# Side-chain changes in a minibinder against a thymidylate kinase-like protein

The target was a thymidylate kinase-like domain-containing protein from Candidatus Kuenenbacteria.

Target sequence: MSTIIGIEGLVFAGKTTLSENLGQSLPAAIVHEYGFYAGGSKSFPKYPPESYRAAIKASQFFINIEQERINVLRGFLSDSPEYVVVDRTYMTCLAFDFAAKMFTGFDTYDEVYNLWQRADKIETDVTIYLDVSDAEMMKRVPLRKSKCPDHLLDPEFNRQIRQYLQRQKVFMVNADQSKRQVLQEVKNCLG

Starting binder sequence: MTLNEEFVQIFRNLIKEFKNDEEYLEGLLDVIKSYYRMASPSDKKYRKDLEEQMKEVKELIKKLS

In silico complex, binder last:
């Protein structure tokens, strides 16, 4: 029976690095985040959404990508691996929709939540939440080669995302520590 | 301490830590510019603090170039 490990956290929390490191050291197969299967985040619907209907269509877009992620996961599970890592879960999508109303002024969360409840989605055995501070996040942002969208830097947006994700059934890991320390703490959680 | 004051302090600490790293300072300048752009026009002290930090970073980059 395979253990499915979800990785969640803010942008710059180190999710991709942790996923890759777990992939090598456990070892584990990796189901990549939504942008990977969409052909890059440029393919994403505009955020924040321009209307109530656009928000619903955006949620359906991500539900459709989740179906591809489920197919990839099923392929890995057919080999009976000990571990599979899933980089971001549907909780990310709910968090982003919940926080979008600070920009839009309209509230789509209940309808979006119901869409996700009715959809097939990846369920994890454990979800790791990488908790990065504002100070550490701001230290990491200047190192980025590509320009970061302004909403991902907005402190109130990030506060709402943090609050949403921390209230879920997650195991919290301090992401301000080194990548090696993060990896070791997560492996201890598994063992 | 307000959230605005926290970010001004964060940027002050980063400027100090990386004052000799031109490439990092160029990235940091872009980040501070983003915060200035996002700041409410009514937050006059905050915007002034960010303007002063952008000026300081530009001067450091010039010295290093």
């Amino acid at each position: 029976m395979s253990t499915i490990i979800g990785i969640e956290g803010l942008v710059f929390a180190g999710k991709t690095t942790l996923s890759e490191n777990l992939g090598q050291s456990l070892p584990a197969a990796i189901v990549h985040e939504y942008g990977f299967y969409a052909g890059g985040s440029k393919s994403f619907p505009k955020y924040p959404p321009e209307s109530y209907r656009a928000a619903i269509k955006a949620s359906q877009f991500f539900i459709n990508i989740e179906q591809e992620r489920i197919n990839v996961l099923r392929g890995f599970l057919s080999d009976s691996p000990e571990y599979v890592v899933v980089d971001r879960t549907y909780m990310t999508c709910l968090a982003f929709d919940f926080a979008a109303k600070m920009f839009t002024g309209f509230d789509t969360y209940d309808e979006v939540y119901n869409l996700w409840q009715r959809a097939d989605k990846i369920e994890t055995d454990v979800t790791i939440y990488l908790d990065v501070s504002d100070a550490e996040m701001m230290k990491r942002v200047p190192l980025r080669k590509s320009k970061c969208p302004d909403h991902l830097l907005d402190p109130e947006f990030n506060r709402q995302i943090r609050q949403y994700l921390q209230r879920q059934k997650v195991f919290m890991v301090n992401a301000d520590q080194s990548k090696r320390q993060v990896l070791q703490e997560v492996k201890n959680c598994l063992g | 301490m307000t959230l605005n004051e926290e970010f001004v302090q964060i940027f002050r600490n980063l400027i100090k830590e990386f004052k000799n790293d031109e490439e990092y300072l160029e990235g940091l300048l872009d980040v501070i510019k983003s915060y200035y752009r996002m700041a409410s026009p009514s937050d006059k002290k905050y915007r002034k603090d960010l303007e002063e930090q952008m000026k300081e970073v530009k001067e450091l980059i010039k010295k290093l170039s």

All structures and binding outcomes described here were predicted by computation rather than measured.

## Trial 1: E22K and G27R

Both changes fell in the binder's second helix, where E22 had no lasting contact with the target and G27 only grazed target P142. Computed binding went up, and this variant became the parent. R27 packed against P142 and hydrogen-bonded to its backbone, while K22 remained unengaged. Arginine's long side chain and hydrogen-bond donors offered the likelier explanation, although the changes were not tested separately.

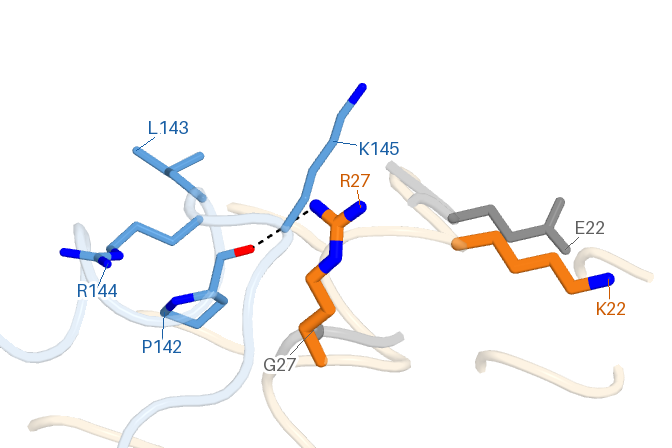
G27R and E22K with target P142, L143, R144 and K145; old side chains are gray, new ones orange and target residues blue. Here and below, any dashes link polar atoms that lie close in one sampled model; the description keeps to bonds found in a majority of the models.

## Trial 2: F18S and R27P

In the parent, F18 of the first helix rested against target K139, and R27 bonded to the backbone of target P142. Replacing both was predicted to weaken binding. S18 made no stable contact, P27 kept the packing without the hydrogen bond, and binder E17 lost its salt bridge to K139. Those losses probably contributed, and proline may also have strained the helix.

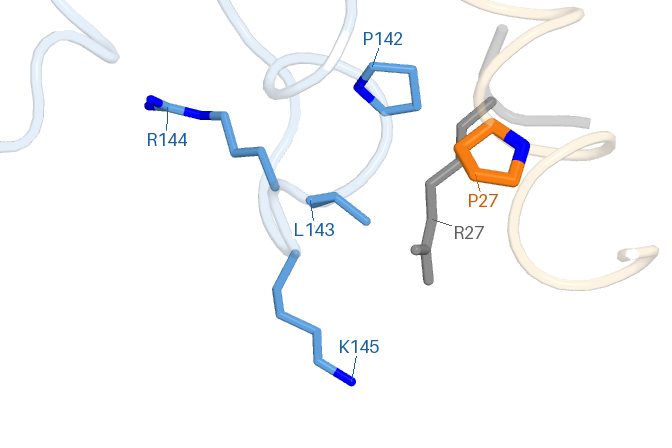
R27P beside target residues P142 to K145.

## Trial 3: F18D and S34H

Binder F18 lay against target K139, while S34, in the second helix, brushed target D150 and L153. With aspartate and histidine in their places, computed binding went down sharply. No reliable arrangement of the complex emerged, so new contacts could not be assigned. Loss of the aromatic ring at position 18 was a possible cause shared with the previous trial.

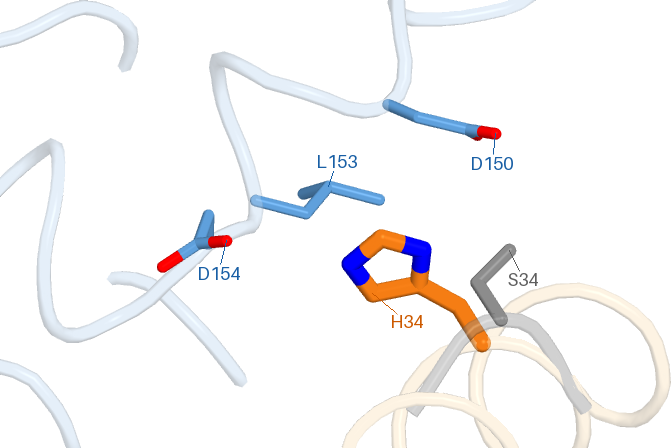
S34H with target D150, L153 and D154.

## Trial 4: I10Y and E17D

In the binder's first helix, I10 packed against target D134, A135 and M138, and E17 formed a salt bridge with target K139. The pair of changes was expected to reduce affinity greatly. Y10 touched the same residues as isoleucine had, but D17 lost the bridge. Aspartate, one methylene group shorter than glutamate, may have lacked the reach, though a poor fit of the bulky tyrosine could not be excluded.

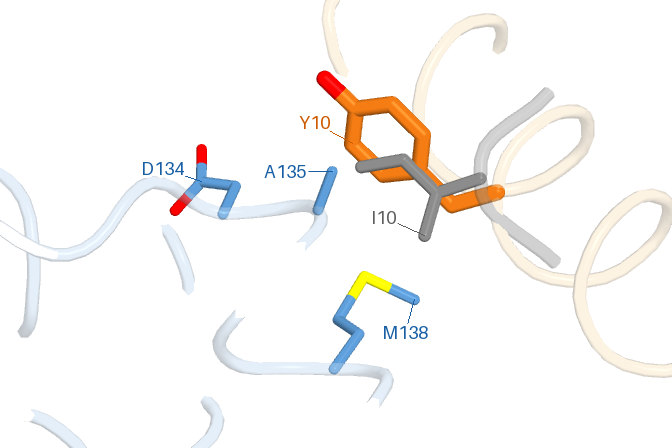
I10Y with target D134, A135 and M138.

## Trial 5: Y24W and D30W

Y24, in the binder's second helix, hydrogen-bonded to the backbone of target K139 and packed against P142 and L143; binder D30 had no regular partner. The two tryptophans were predicted to destabilize the complex severely. The binder sat differently, with W24 against target V141, K147 and L153, and W30 against D150, H151 and D154. The large rings apparently favored another arrangement, whose contacts did not make up for those given up.

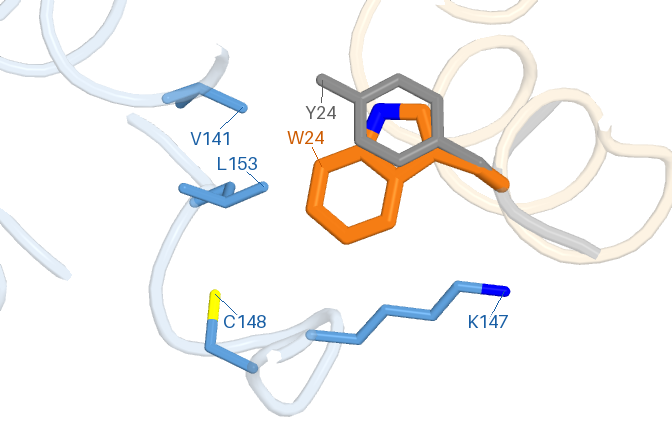
Y24W with target V141, K147, C148 and L153, the old binder superimposed on the new pose.

## Trial 6: F7V and S34Y

The ring of F7, in the binder's first helix, lay against target D134, M138 and P155, whereas S34 scarcely reached target D150 and L153. Together the changes were predicted to be harmful. V7 only skimmed M138 and P155. Y34 packed against L153, but binder M38 lost that contact and binder R37 lost its salt bridge to D150. Valine was probably too small, and tyrosine may have displaced its neighbors.

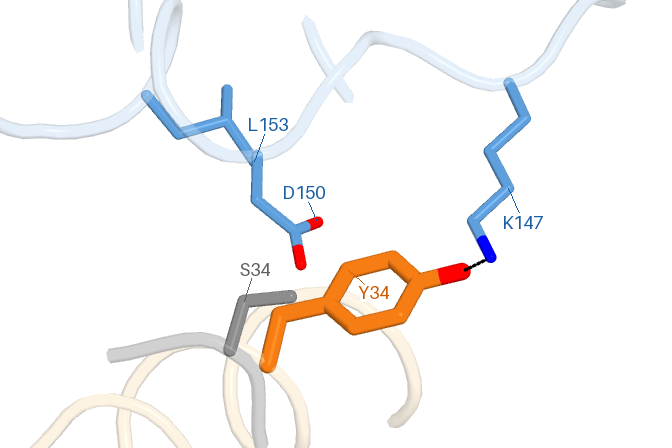
S34Y near target K147, D150 and L153.

## Trial 7: L3V and Y24D

Near the start of the binder, L3 touched target P155, while Y24 engaged target K139, P142 and L143. Computed binding went down steeply, and the variant could not be placed with confidence. Aspartate lacks tyrosine's reach and broad packing surface, a plausible cause, although the shorter side chain at position 3 may have contributed.

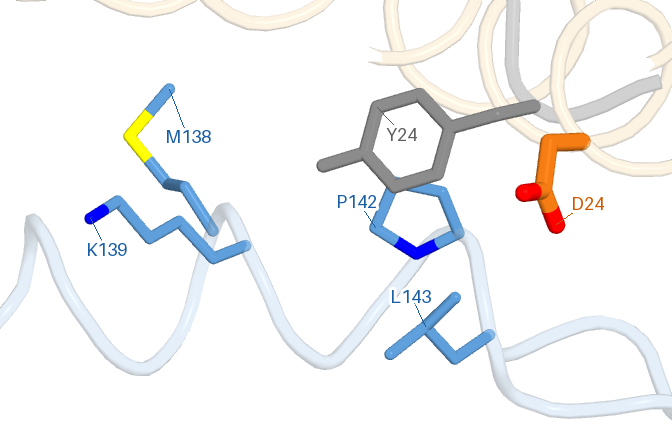
Y24D with target M138, K139, P142 and L143.

## Trial 8: Y24Q and R27L

Binder Y24 and R27 both packed against target P142, and they hydrogen-bonded to the target backbone at K139 and P142, respectively. Their replacement was predicted to weaken binding greatly. The modelled complex was too uncertain to show contacts. Leucine's side chain cannot donate a hydrogen bond and glutamine has no ring, so the hold on this part of the target may have loosened in both ways.

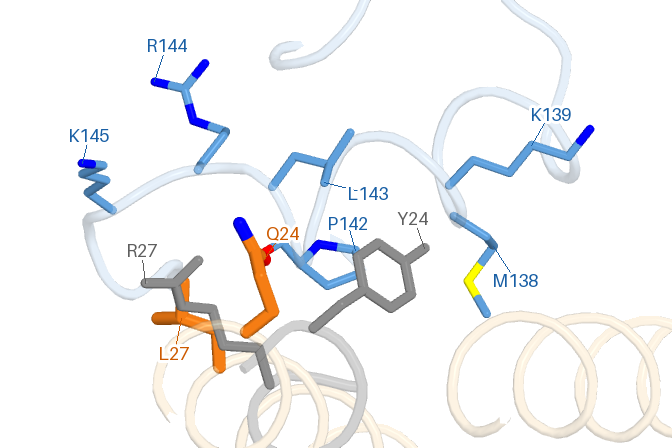
Y24Q and R27L with target M138, K139 and P142 to K145.

## Trial 9: R27V and L28M

The binder's neighboring R27 and L28 both rested on target P142, with R27 also bonding to its backbone. A large reduction in affinity was expected for this variant. V27 retained only the packing, M28 hardly met P142, and binder V31 lost contact with target V141. Looser packing together with the missing hydrogen bond was the likely reason.

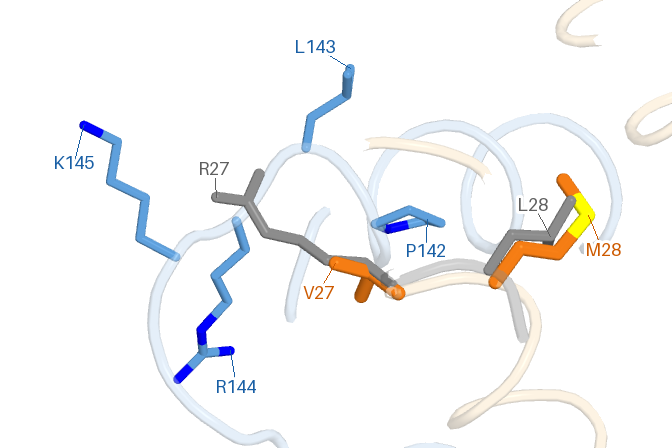
R27V and L28M beside target residues P142 to K145.

## Trial 10: E17K and L28F

In the parent, E17 paired with target K139 and L28 touched target P142. The changes were predicted to be very harmful. F28 still packed against P142, but K17 put a positive charge close to K139. Turning attraction into repulsion was the simplest explanation, though the larger ring's effect was not isolated.

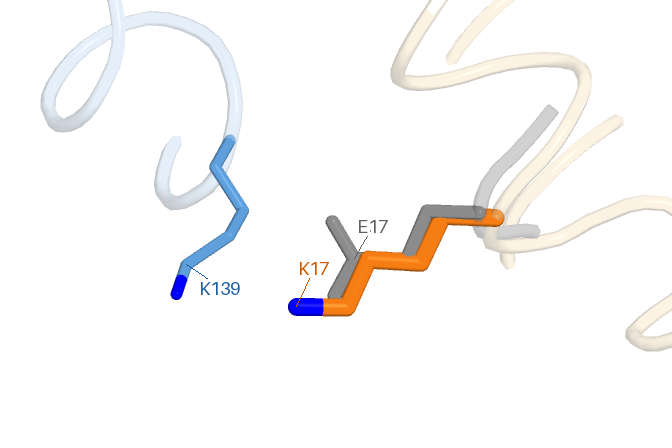
E17K next to target K139.

## Trial 11: Y24F and M38Y

Binder Y24 bonded to the backbone of target K139 and packed against P142 and L143, while M38, farther along the second helix, touched target L153 and D154. Computed binding went down markedly, leaving no dependable model of the interface. Phenylalanine is tyrosine without its hydroxyl, which suggested that the hydrogen bond mattered, but crowding by Y38 was also possible.

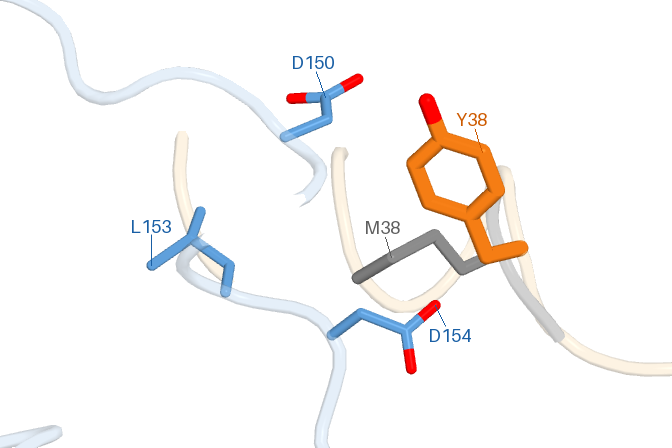
M38Y with target D150, L153 and D154, the variant overlaid on the parent's pose.

## Trial 12: Y24G and S34M

This trial replaced binder Y24, which met target K139, P142 and L143, and S34, which lightly touched target D150 and L153. It was predicted to destabilize the complex greatly. The binder's position was again unresolved. Glycine removed the whole side chain and tends to loosen helices, and methionine at position 34 apparently could not compensate.

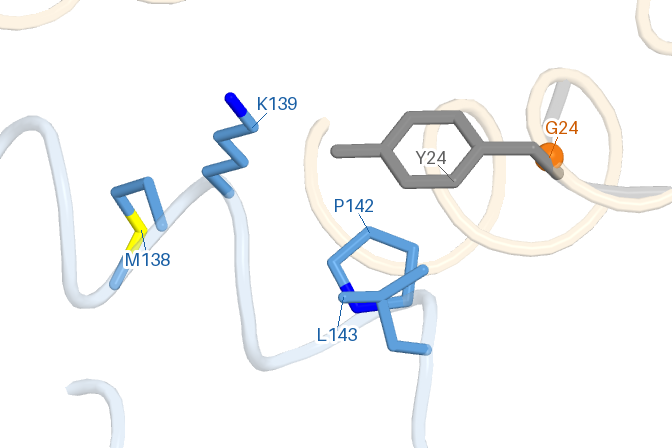
Y24G with target M138, K139, P142 and L143, the variant overlaid on the parent's pose.

## Trial 13: F7L and F18E

Of these binder phenylalanines, F7 contacted target D134, M138 and P155, and F18 contacted target K139. Exchanging them was expected to reduce affinity substantially. L7 retained only M138, and E18 scarcely touched K139 despite its complementary charge. The salt bridge from binder E17 also disappeared. Both rings probably supplied packing that their replacements could not match.

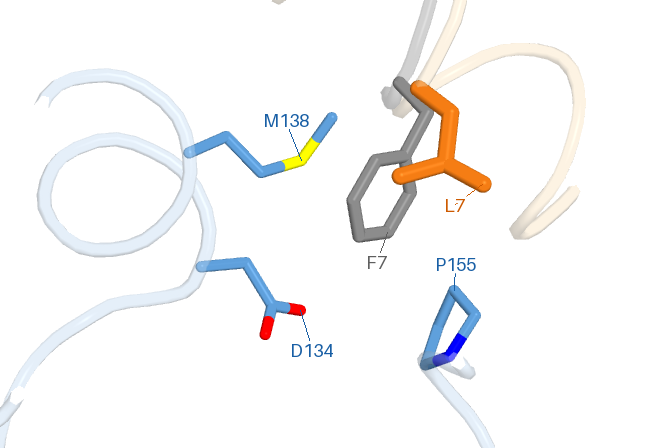
F7L with target D134, M138 and P155.

## Trial 14: Y35G and M38R

In the binder's second helix, Y35 packed against target M138, L153 and P155 and hydrogen-bonded to the L153 backbone; M38 touched target L153 and D154. The changes were predicted to strengthen binding, and the variant became the parent, retaining K22 and R27. R38 packed against target D150 and D154 and formed a salt bridge with D154, so its positive charge probably suited this acidic patch. G35 made no lasting contact, and whether removing the tyrosine helped or was merely outweighed remained unknown.

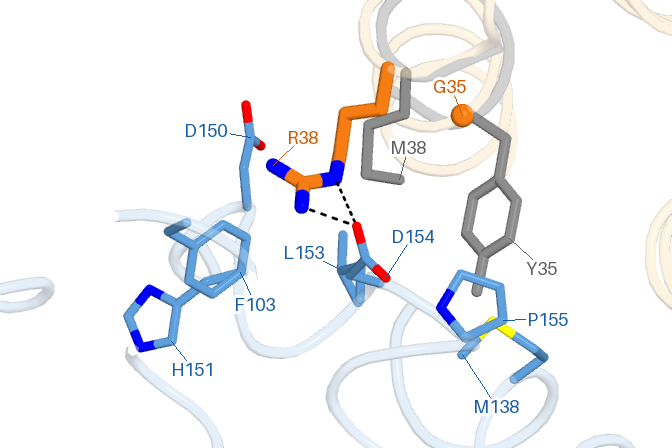
Y35G and M38R with target residues including M138, D150, L153, D154 and P155.

## Trial 15: F7L and R27G

In the new parent, F7 touched target D134, M138 and P155, while R27 bonded to the backbone of target P142 and packed against P142 and K145. Computed binding went down. L7 lost D134, and G27 kept only a glancing contact with P142. Either loss could have accounted for the decline.

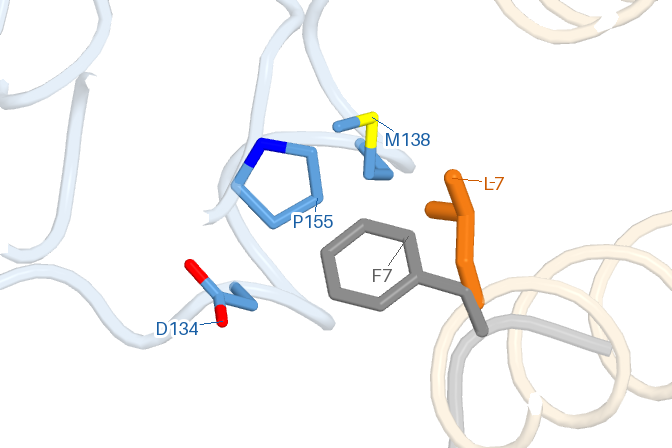
F7L beside target D134, M138 and P155.

## Trial 16: R27M and R38K

Binder R27 engaged target P142 and K145, and R38 lay against target D150 and D154, forming a salt bridge with the latter. Replacing both arginines was predicted to be strongly harmful. M27 kept only the P142 packing. K38 touched D150 and bonded to its backbone but lost D154, suggesting that positive charge alone did not reproduce the reach of arginine's broad guanidinium group.

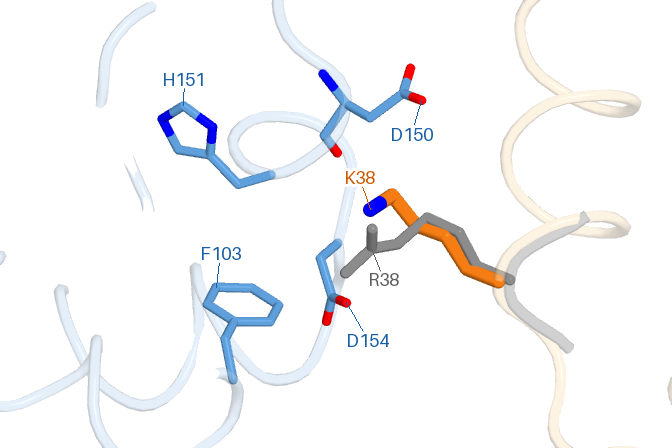
R38K with target F103, D150, H151 and D154.

## Trial 17: F7L and V31T

The parent's F7 met target D134, M138 and P155, and its V31, in the second helix, rested on target V141. This pairing was predicted to weaken binding considerably. L7 again lost D134, while T31 still touched V141, and binder L3 and R38 even gained contacts. Threonine's hydroxyl may have been poorly suited to a nonpolar neighbor, but the contacts did not explain the size of the drop.

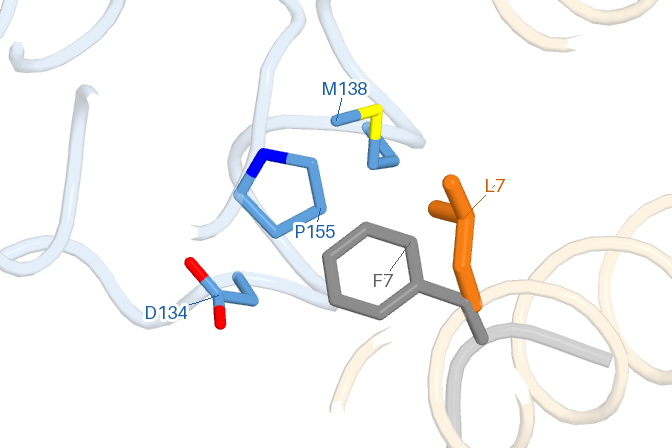
F7L near target D134, M138 and P155.

## Trial 18: R27G and V31T

Binder R27 bonded to the backbone of target P142 and also touched K145, while V31 packed against target V141. The combination was expected to reduce affinity, so the parent was kept. G27 only brushed P142, and T31 stayed against V141. Loss of the arginine's contacts was a likely cause, with threonine's share uncertain.

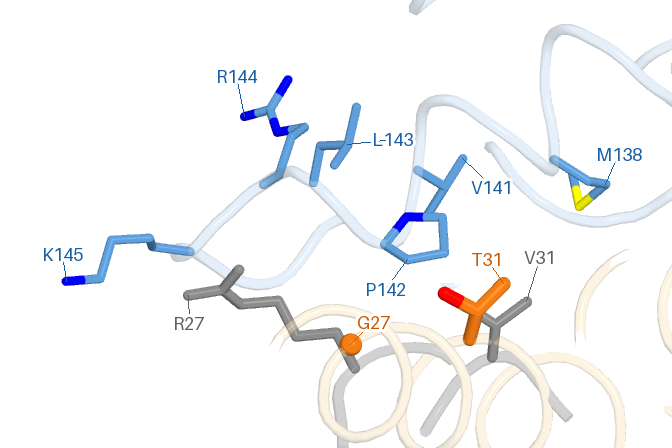
R27G and V31T with target M138 and V141 to K145.

## The design with E22K, G27R, Y35G and M38R

The best design overall was the variant from trial 14. Its computed binding was far above that of the starting binder, and its interface was predicted with confidence.

Final binder sequence: MTLNEEFVQIFRNLIKEFKNDKEYLERLLDVIKSGYRRASPSDKKYRKDLEEQMKEVKELIKKLS

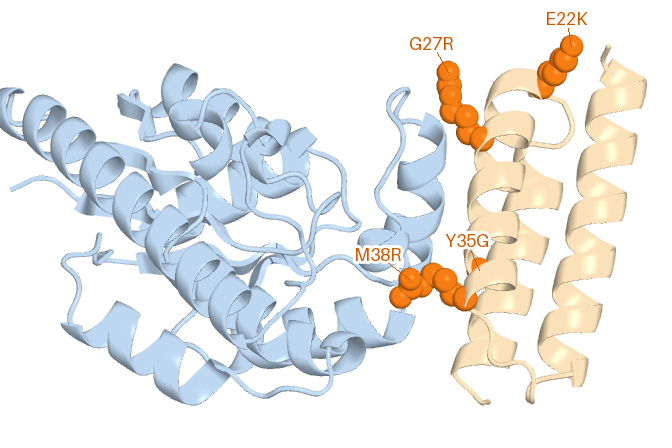
The whole final complex, with the target pale blue, the binder pale orange and side chains that differ from the start as orange spheres.

## What the target wanted from a binder

The predictions favored nonpolar packing bordered by well-placed polar groups. On the binder's first helix, F7, I10 and L14 covered target M138, while F18 packed against target K139 and E17 paired with its charge. On the second helix, L28 and V31 met target P142 and V141. Tyrosine at 24 and arginine at 27 were preferred, probably because each combined packing with a hydrogen bond to the target backbone.

The target's acidic D150 and D154 were matched by binder R37 and R38. In the final model, binder S34 also hydrogen-bonded to D150, and binder D30 paired with target K147. Tyrosine at binder position 35 was dispensable, at least alongside R38.

Because changes came in pairs, each preference remained an inference. Within that limit, the predictions argued against replacing the binder's Y24 or R27, removing the rings at 7 and 18, shortening or reversing the charged side chain at 17, enlarging position 34, making position 31 polar, or treating lysine as equivalent to arginine at 38.